Q: What is the target, and where does the binder sit?

A: It is a toxin from Coriobacteriales, possibly a single domain of it. The site spans a partly hydrophobic stretch of strands, with neighboring loops and charged helix residues.

Q: The target sequence is: MVKVHDRVTKRHPELSVAGIRRAWDNRVAMALRETSEQDFYIAIGFDDRGRELEMVSVVEDDGTILIFHAMTPPSKKTLFELGIRGGSR

The starting binder, a nanobody, is: QVQLQESGGGLVQAGGSLRLSCAASGRISSDATMGWFRQAPGTEREFVAAILLYYDYPYYADSVKGRFTISIDKAKNTVYLQMNSLKPEDTAVYYCAADENGLRRSDYEYWGQGTQVTVSS

Modelled complex:
Amino acid sequence: MVKVHDRVTKRHPELSVAGIRRAWDNRVAMALRETSEQDFYIAIGFDDRGRELEMVSVVEDDGTILIFHAMTPPSKKTLFELGIRGGSR
Amino acid sequence: QVQLQESGGGLVQAGGSLRLSCAASGRISSDATMGWFRQAPGTEREFVAAILLYYDYPYYADSVKGRFTISIDKAKNTVYLQMNSLKPEDTAVYYCAADENGLRRSDYEYWGQGTQVTVSS
């Protein structure tokens, strides 16, 4: 199950839950950030308005994927870390 | 190296509030987490709350959810812990901690010196 944390749309009212879920379902790039305790994912996808979103999620104990961060456009940091665009300036 | 400086501890009556501050100096990774642990005499140090700095994403121990709020002022490199509805069992030395790897609840790399919080009944 994929959920969008309420904080995301409160911080970014121009984004919708449905649009974020669509961008997640249609990810064009993704990377796992492993930790010793909890993993999180950084991803890029396009919402229903064609906007490129960066998204970050965590896997909850019940297997739910919780998206706690989304923004447009993606940061240069995220694009670099996902290998979509070669280094920064 | 990261250096951490806590402030804001003290004595407060049960039901009261305190705000702890932790200023970080030195270079901190954008993937870093900063947070708070606490230790009462005769117990193991326990996780309280932390925030994944770049994403401004807070997470909490179950024992403090709804009562404590962690936040970041990125311009000041300072993390705050707002502690409300304090109980005597919240009495402990509170330590600020930082780690270069995100979303951790243990094994942090950098530690402050601690600040005493005492909640009287």
């Amino acid at each position: 199950m994929v959920k969008v944390h309420d904080r995301v749309t409160k911080r970014h009212p121009e984004l919708s839950v449905a649009g974020i879920r669509r961008a997640w379902d249609n990810r064009v790039a993704m990377a796992l950030r492993e930790t010793s305790e909890q993993d999180f994912y950084i991803a890029i996808g396009f919402d229903d308005r064609g906007r490129e979103l960066e998204m970050v999620s965590v896997v909850e104990d019940d297997g739910t994927i919780l998206i706690f961060h989304a923004m447009t456009p993606p940061s240069k940091k995220t694009l670099f870390e996902l290998g979509i665009r070669g280094g920064s300036r | 190296q990261v250096q951490l400086q806590e402030s804001g501890g003290g004595l407060v009556q049960a039901g009261g509030s305190l705000r702890l501050s932790c200023a970080a100096s030195g270079r901190i990774s954008s993937d870093a987490t900063m947070g708070w642990f606490r230790q009462a005499p005769g117990t193991e140090r326990e996780f309280v709350a932390a925030i994944l700095l770049y994403y401004d994403y807070p997470y909490y121990a179950d024992s403090v959810k709804g009562r404590f709020t962690i936040s970041i002022d990125k311009a000041k490199n300072t993390v705050y812990l707002q502690m409300n509805s304090l109980k005597p069992e919240d009495t402990a030395v509170y330590y600020c901690a930082a780690d270069e790897n995100g979303l951790r609840r243990s094994d942090y790399e950098y530690w402050g010196q601690g600040t005493q919080v005492t909640v009287s009944s």

Numbering runs sequentially along each chain, without an antibody scheme. How do the two meet?

A: Every structure and binding effect here is computed, not measured. The binder's CDR2 lies against the target's R7, R11, V56, F68, H69 and K77, while CDR3 reaches F40 and E37.

Q: Does G102V make the binder stickier?

A: No, it is predicted to be about equally sticky. In CDR3, G102 grazes the target's T35 and F40, while valine grazes R33 and E34. The pose shifts, bringing binder F47 against target E37 and binder Y59 against Q38 and F40, with no clear net benefit. The starting design stays.

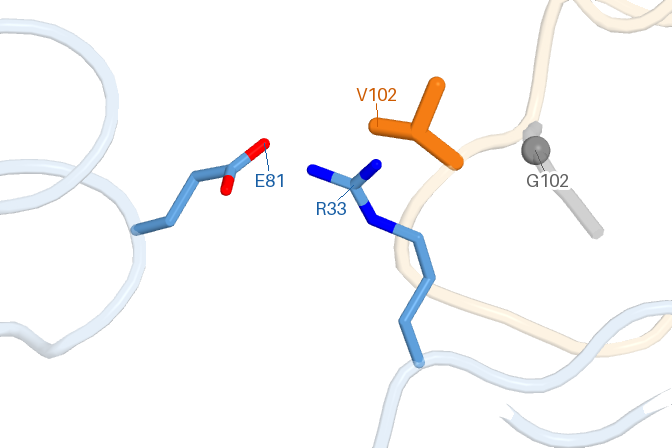
G102V near target R33 and E81, with the old binder laid onto the new pose, the old side chain gray, the new one orange and target residues blue. Throughout, dashed lines are the polar contacts of just the one model drawn; some don't hold up in repeat predictions, and the text doesn't count them.

Q: How is binding affected by D31N+Y55M+R105N?

A: Negatively, the prediction says. Binder D31, in CDR1, forms a salt bridge with target K77. Y55 packs against the target's V56, F68 and H69 and makes a backbone hydrogen bond to R7, and R105 makes one to E37. The variant has no reliable pose and is dropped. Losing a charge pair or an aromatic ring could each hurt.

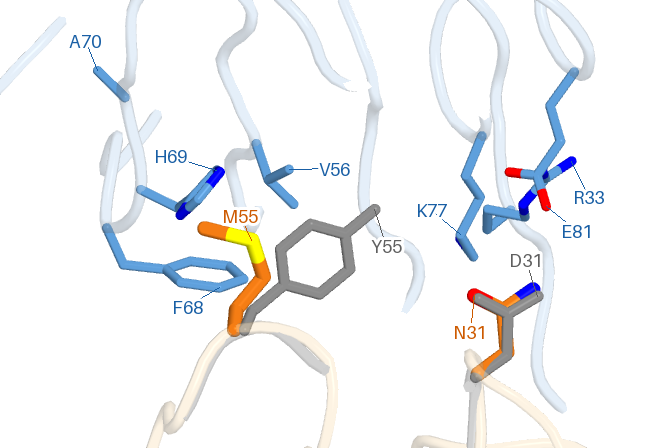
Y55M and D31N laid onto the earlier pose, near target V56, F68, H69, K77 and E81.

Q: Say we engineer in N101W. Gain, loss or no real change?

A: A predicted gain. Neither residue holds a steady target contact from this CDR3 position, so the effect may be indirect. The pose shifts, with binder F47 and Y59 meeting target E37, and binder Y57 meeting F40. N101W is carried forward.

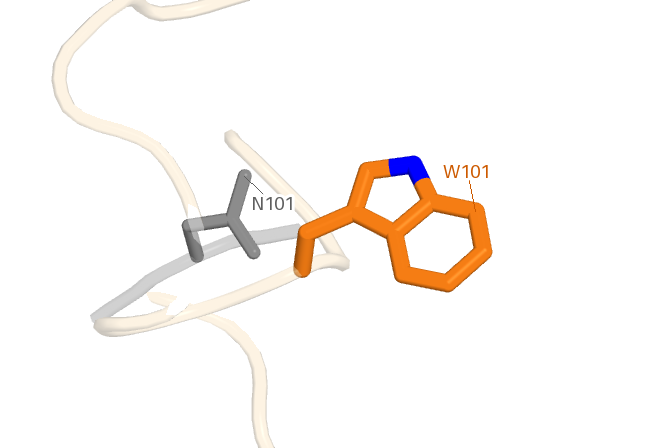
N101W with the old binder laid onto the new pose, and no target residue close enough to draw.

Q: Is the effect of Y54F+D56V on affinity positive, negative or null?

A: Strongly negative, as computed, so neither is kept. In CDR2, Y54 only brushes the target's E54, H69, M71 and S75, whereas D56 has a salt bridge with R11 and a backbone hydrogen bond to R7. No dependable pose emerges. Valine cannot pair with arginine, a plausible cause, though this trial doesn't separate the substitutions.

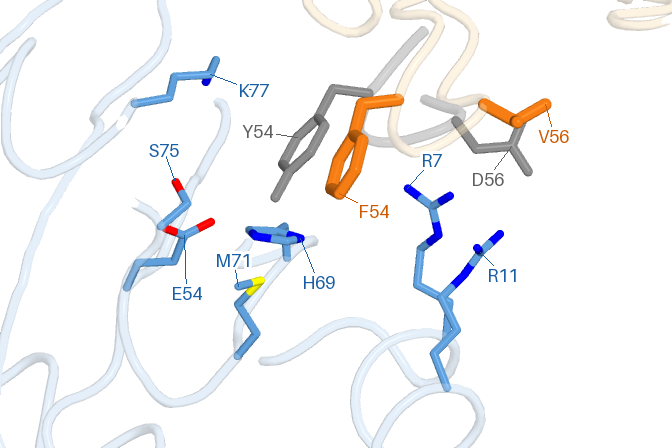
Y54F and D56V laid onto the earlier pose, near target R7, R11, H69 and K77.

Q: Is Y54F+Y55W worse at binding than the best design so far?

A: Yes, it is predicted to be worse. Binder position 54 loses a hydroxyl at a light contact, and 55 puts a larger ring where tyrosine meets the target's V56, F68 and H69. The pose is too uncertain to show what replaces those contacts, and the pair is discarded.

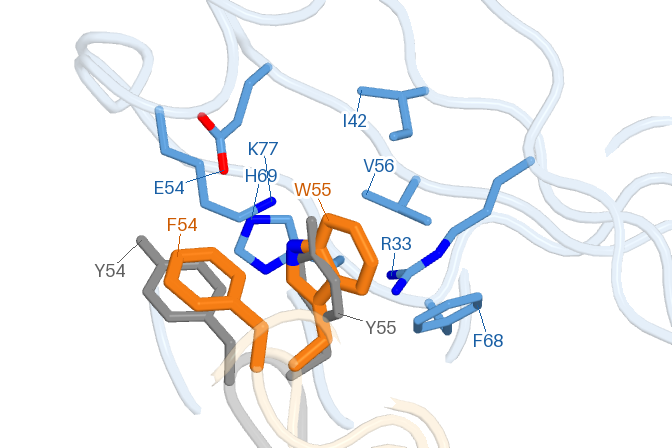
Y55W and Y54F near target V56, F68, H69 and K77.

Q: Does Y54I+S106G make it stickier?

A: No, much less sticky in the model, and it is set aside. Binder Y54 touches the target lightly, and S106 in CDR3 just grazes target S36, so these contacts explain little. The variant cannot be placed confidently. Losing the ring or loosening CDR3 with glycine might disturb the loops.

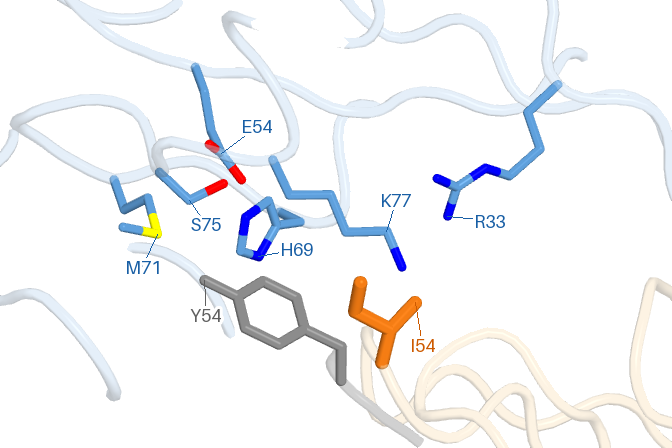
Y54I near target E54, H69, M71, S75 and K77.

Q: How is binding affected by Y55W alone?

A: Negatively, by prediction. Tyrosine packs against the target's V56, F68 and H69, while the tryptophan variant finds no trustworthy pose. This substitution is enough to hurt on this background, perhaps because the larger ring is hard to seat. Y55 stays.

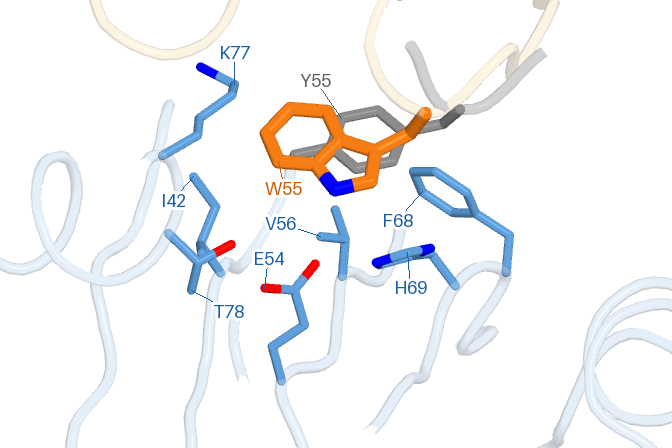
Y55W near target I42, V56, F68, H69 and K77.

Q: Say we introduce Y54F+D99T. Gain, loss or no real change?

A: A computed gain, and both are carried forward. Where binder Y54 makes only glancing contacts, F54 packs against target K77, whose hydrocarbon stem can suit a nonpolar ring. Position 99 in CDR3 has no steady contact before or after, but removing its charge could matter indirectly, so the credit belongs to the pair.

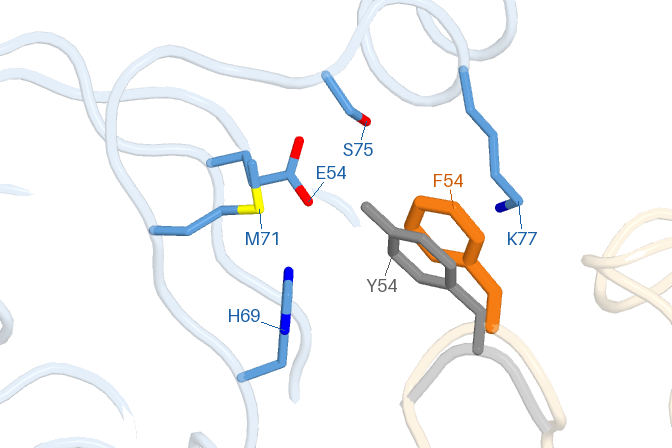
Y54F near target E54, H69, M71, S75 and K77.

Q: On this background, is the effect of Y55W positive, negative or null?

A: Negative, in the prediction. Tryptophan keeps the backbone bond to target R7 and the packing on V56, F68 and H69, and adds packing on I42 and K77. Binder D31 also gains a salt bridge with K77. But tyrosine's hydrogen bond to K77 disappears, which may offset these additions. Y55 is retained.

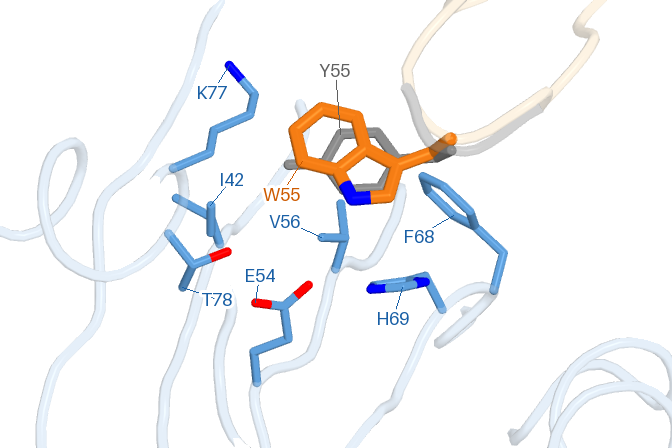
Y55W among target I42, V56, F68, H69 and K77.

Q: Is D56V alone worse at binding than the best design so far?

A: Yes, far worse as modelled, and it is rejected. Aspartate pairs with target R11 and bonds to R7 through the backbone, while valine leaves no credible pose. Isolated like this, the result suggests that these arginines favor an acidic neighbor over a hydrophobic one.

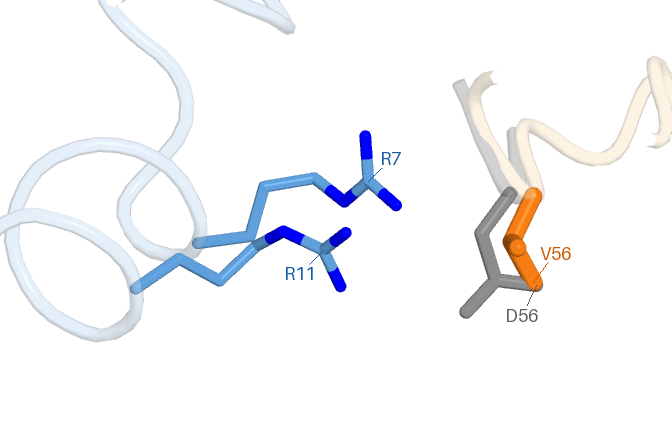
D56V laid onto the earlier pose, beside target R7 and R11.

Q: Does Y55W+L103I+R104K make it stickier?

A: Yes, it is predicted to be stickier, and all three are kept. W55 retains the bond to target R7 and packs against V56, F68, H69 and K77. In CDR3, L103 leaves the target's R33 and F40, and R104 its light contacts with R33, F80 and E81; both replacements merely brush E34. Elsewhere, binder W101 gains packing on R33, Y57 on R7, and D31 a salt bridge with K77. Since Y55W alone hurts, the CDR3 substitutions appear to tip the balance, perhaps by making room for W101.

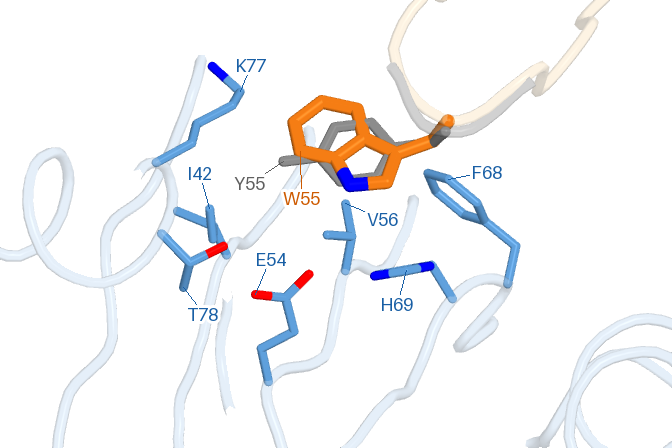
Y55W beside target V56, F68, H69 and K77.

Q: How is binding affected by G102T+Y108R?

A: Very negatively, the model says, so both are dropped. Binder G102 skims target R33, while Y108 in CDR3 packs against E37 and hydrogen-bonds to it. Arginine might seem a natural partner for glutamate, yet no convincing pose results. The lost ring or a more constrained loop could be responsible.

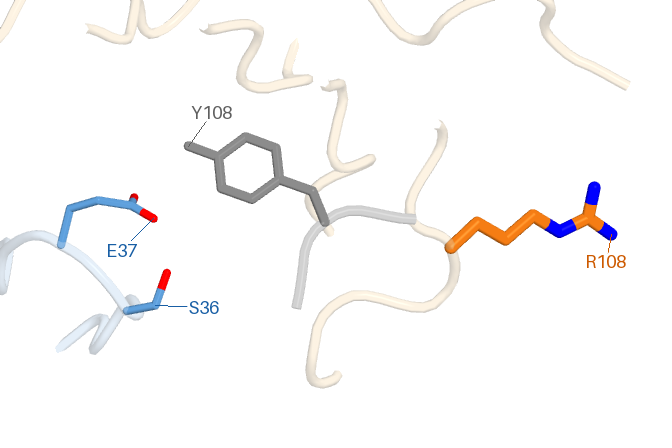
Y108R laid onto the earlier pose, near target S36 and E37.

Q: Say we make P58G+Y108W. Gain, loss or no real change?

A: An expected gain, and the pair is adopted. W108 preserves both the packing and the hydrogen bond with target E37, as suits a ring bearing a donor. In CDR2, P58 grazes target R7, while glycine has no steady contact. Binder K104 gains packing on T35 and R105 a backbone bond to S36, though Y59 leaves E37. Either substitution could drive this adjustment.

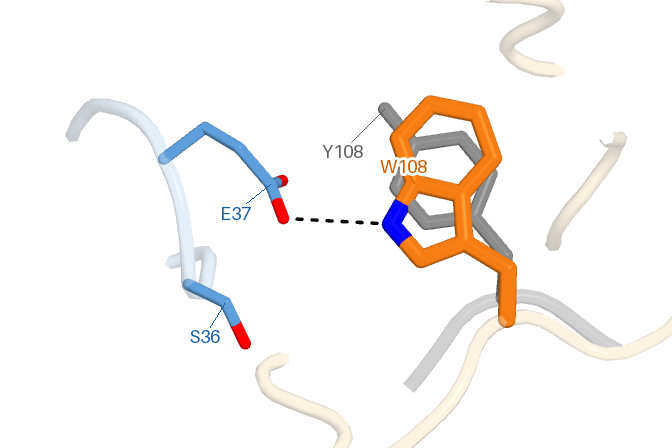
Y108W beside target S36 and E37.

Q: Is the effect of L52I+I103V positive, negative or null?

A: Negative, as predicted, and neither is kept. In CDR2, L52 packs against the target's F40 and F68, but isoleucine reaches only F40. Position 103 goes from brushing E34 and T35 to just E34. Binder W101 trades packing on E81 for I42, and K104 adds packing on E34. Leucine's shape may better span the two rings, though it isn't tested separately.

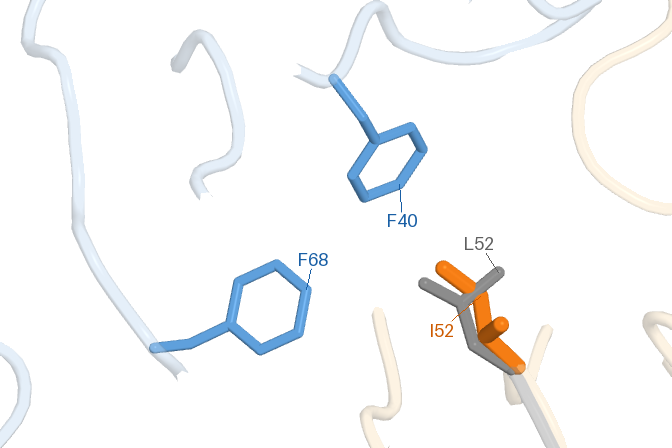
L52I beside target F40 and F68.

Q: Is Y57S+K104T worse at binding than the best design so far?

A: Yes, it is computed to be far worse, and is discarded. Binder Y57 covers the target's R7, F40, V58 and F68, while K104 packs against T35 and makes a backbone-to-backbone hydrogen bond with E34. The variant's placement is unreliable. Serine is probably too small for that patch, and threonine may also unsettle CDR3.

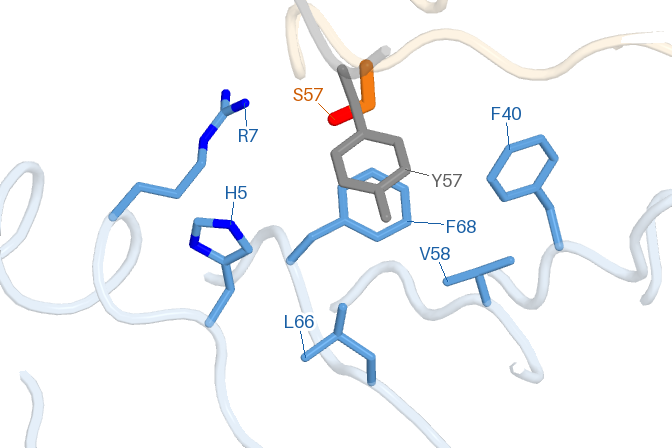
Y57S near target R7, F40, V58 and F68.

Q: Does F54W+Y59W+R105Y make it stickier?

A: No, far less sticky by prediction, so none is kept. Binder F54 rests on target K77, Y59 on Q38 and F40, and R105 has a backbone bond to S36. With three bulky rings introduced, no clear pose remains. Crowding is possible, but no single substitution can be blamed.

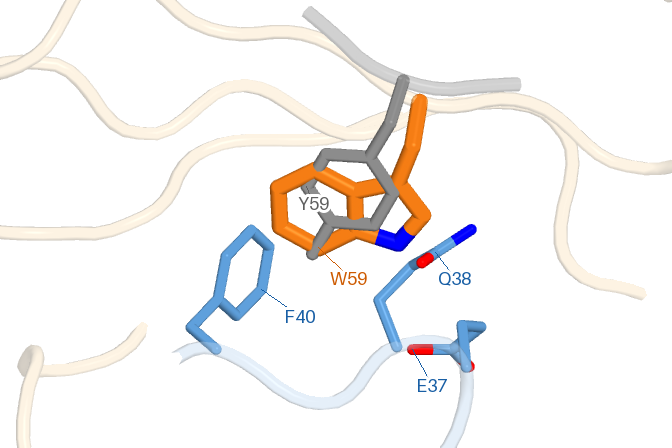
Y59W near target E37, Q38 and F40.

Q: Which design is best overall?

A: The one carrying Y54F+Y55W+P58G+D99T+N101W+L103I+R104K+Y108W, predicted to bind far better than the start, with a confidently modelled interface.

Its sequence is: QVQLQESGGGLVQAGGSLRLSCAASGRISSDATMGWFRQAPGTEREFVAAILLFWDYGYYADSVKGRFTISIDKAKNTVYLQMNSLKPEDTAVYYCAATEWGIKRSDWEYWGQGTQVTVSS

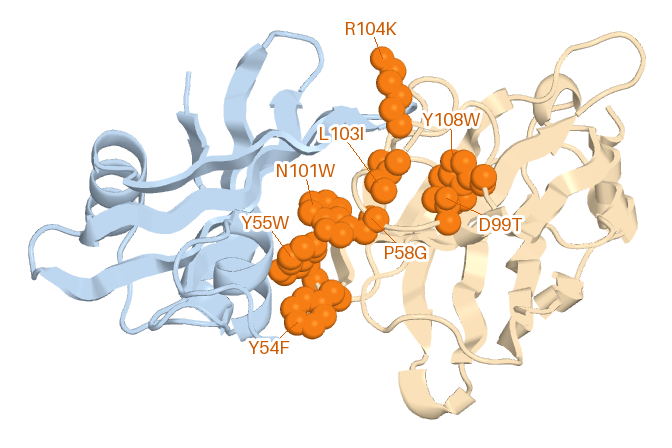
The final complex, with the target pale blue, the binder pale orange and side chains that differ from the start as orange spheres.

Q: What does this target want from a binder?

A: The predictions favor a hydrophobic, largely aromatic CDR2: leucine at 52 and tyrosine at 57 over the target's F40 and F68, phenylalanine at 54 against K77, and tyrosine at 59 on Q38 and F40. Position 55 suits an aromatic ring against V56, F68 and H69, with tryptophan succeeding only alongside I103 and K104. Aspartates fit at 56, near the target's R7 and R11, and at 31, opposite K77.

In CDR3, they favor tryptophan at 101 against the target's R33, F40 and E81, a hydrogen-bonding ring at 108 against E37, and backbone bonds from 104 and 105 to E34 and S36.

They argue against valine at 56 and, less certainly because these come in combinations, against shrinking 57, isoleucine at 52 or 54, arginine at 108, and adding several bulky rings at once.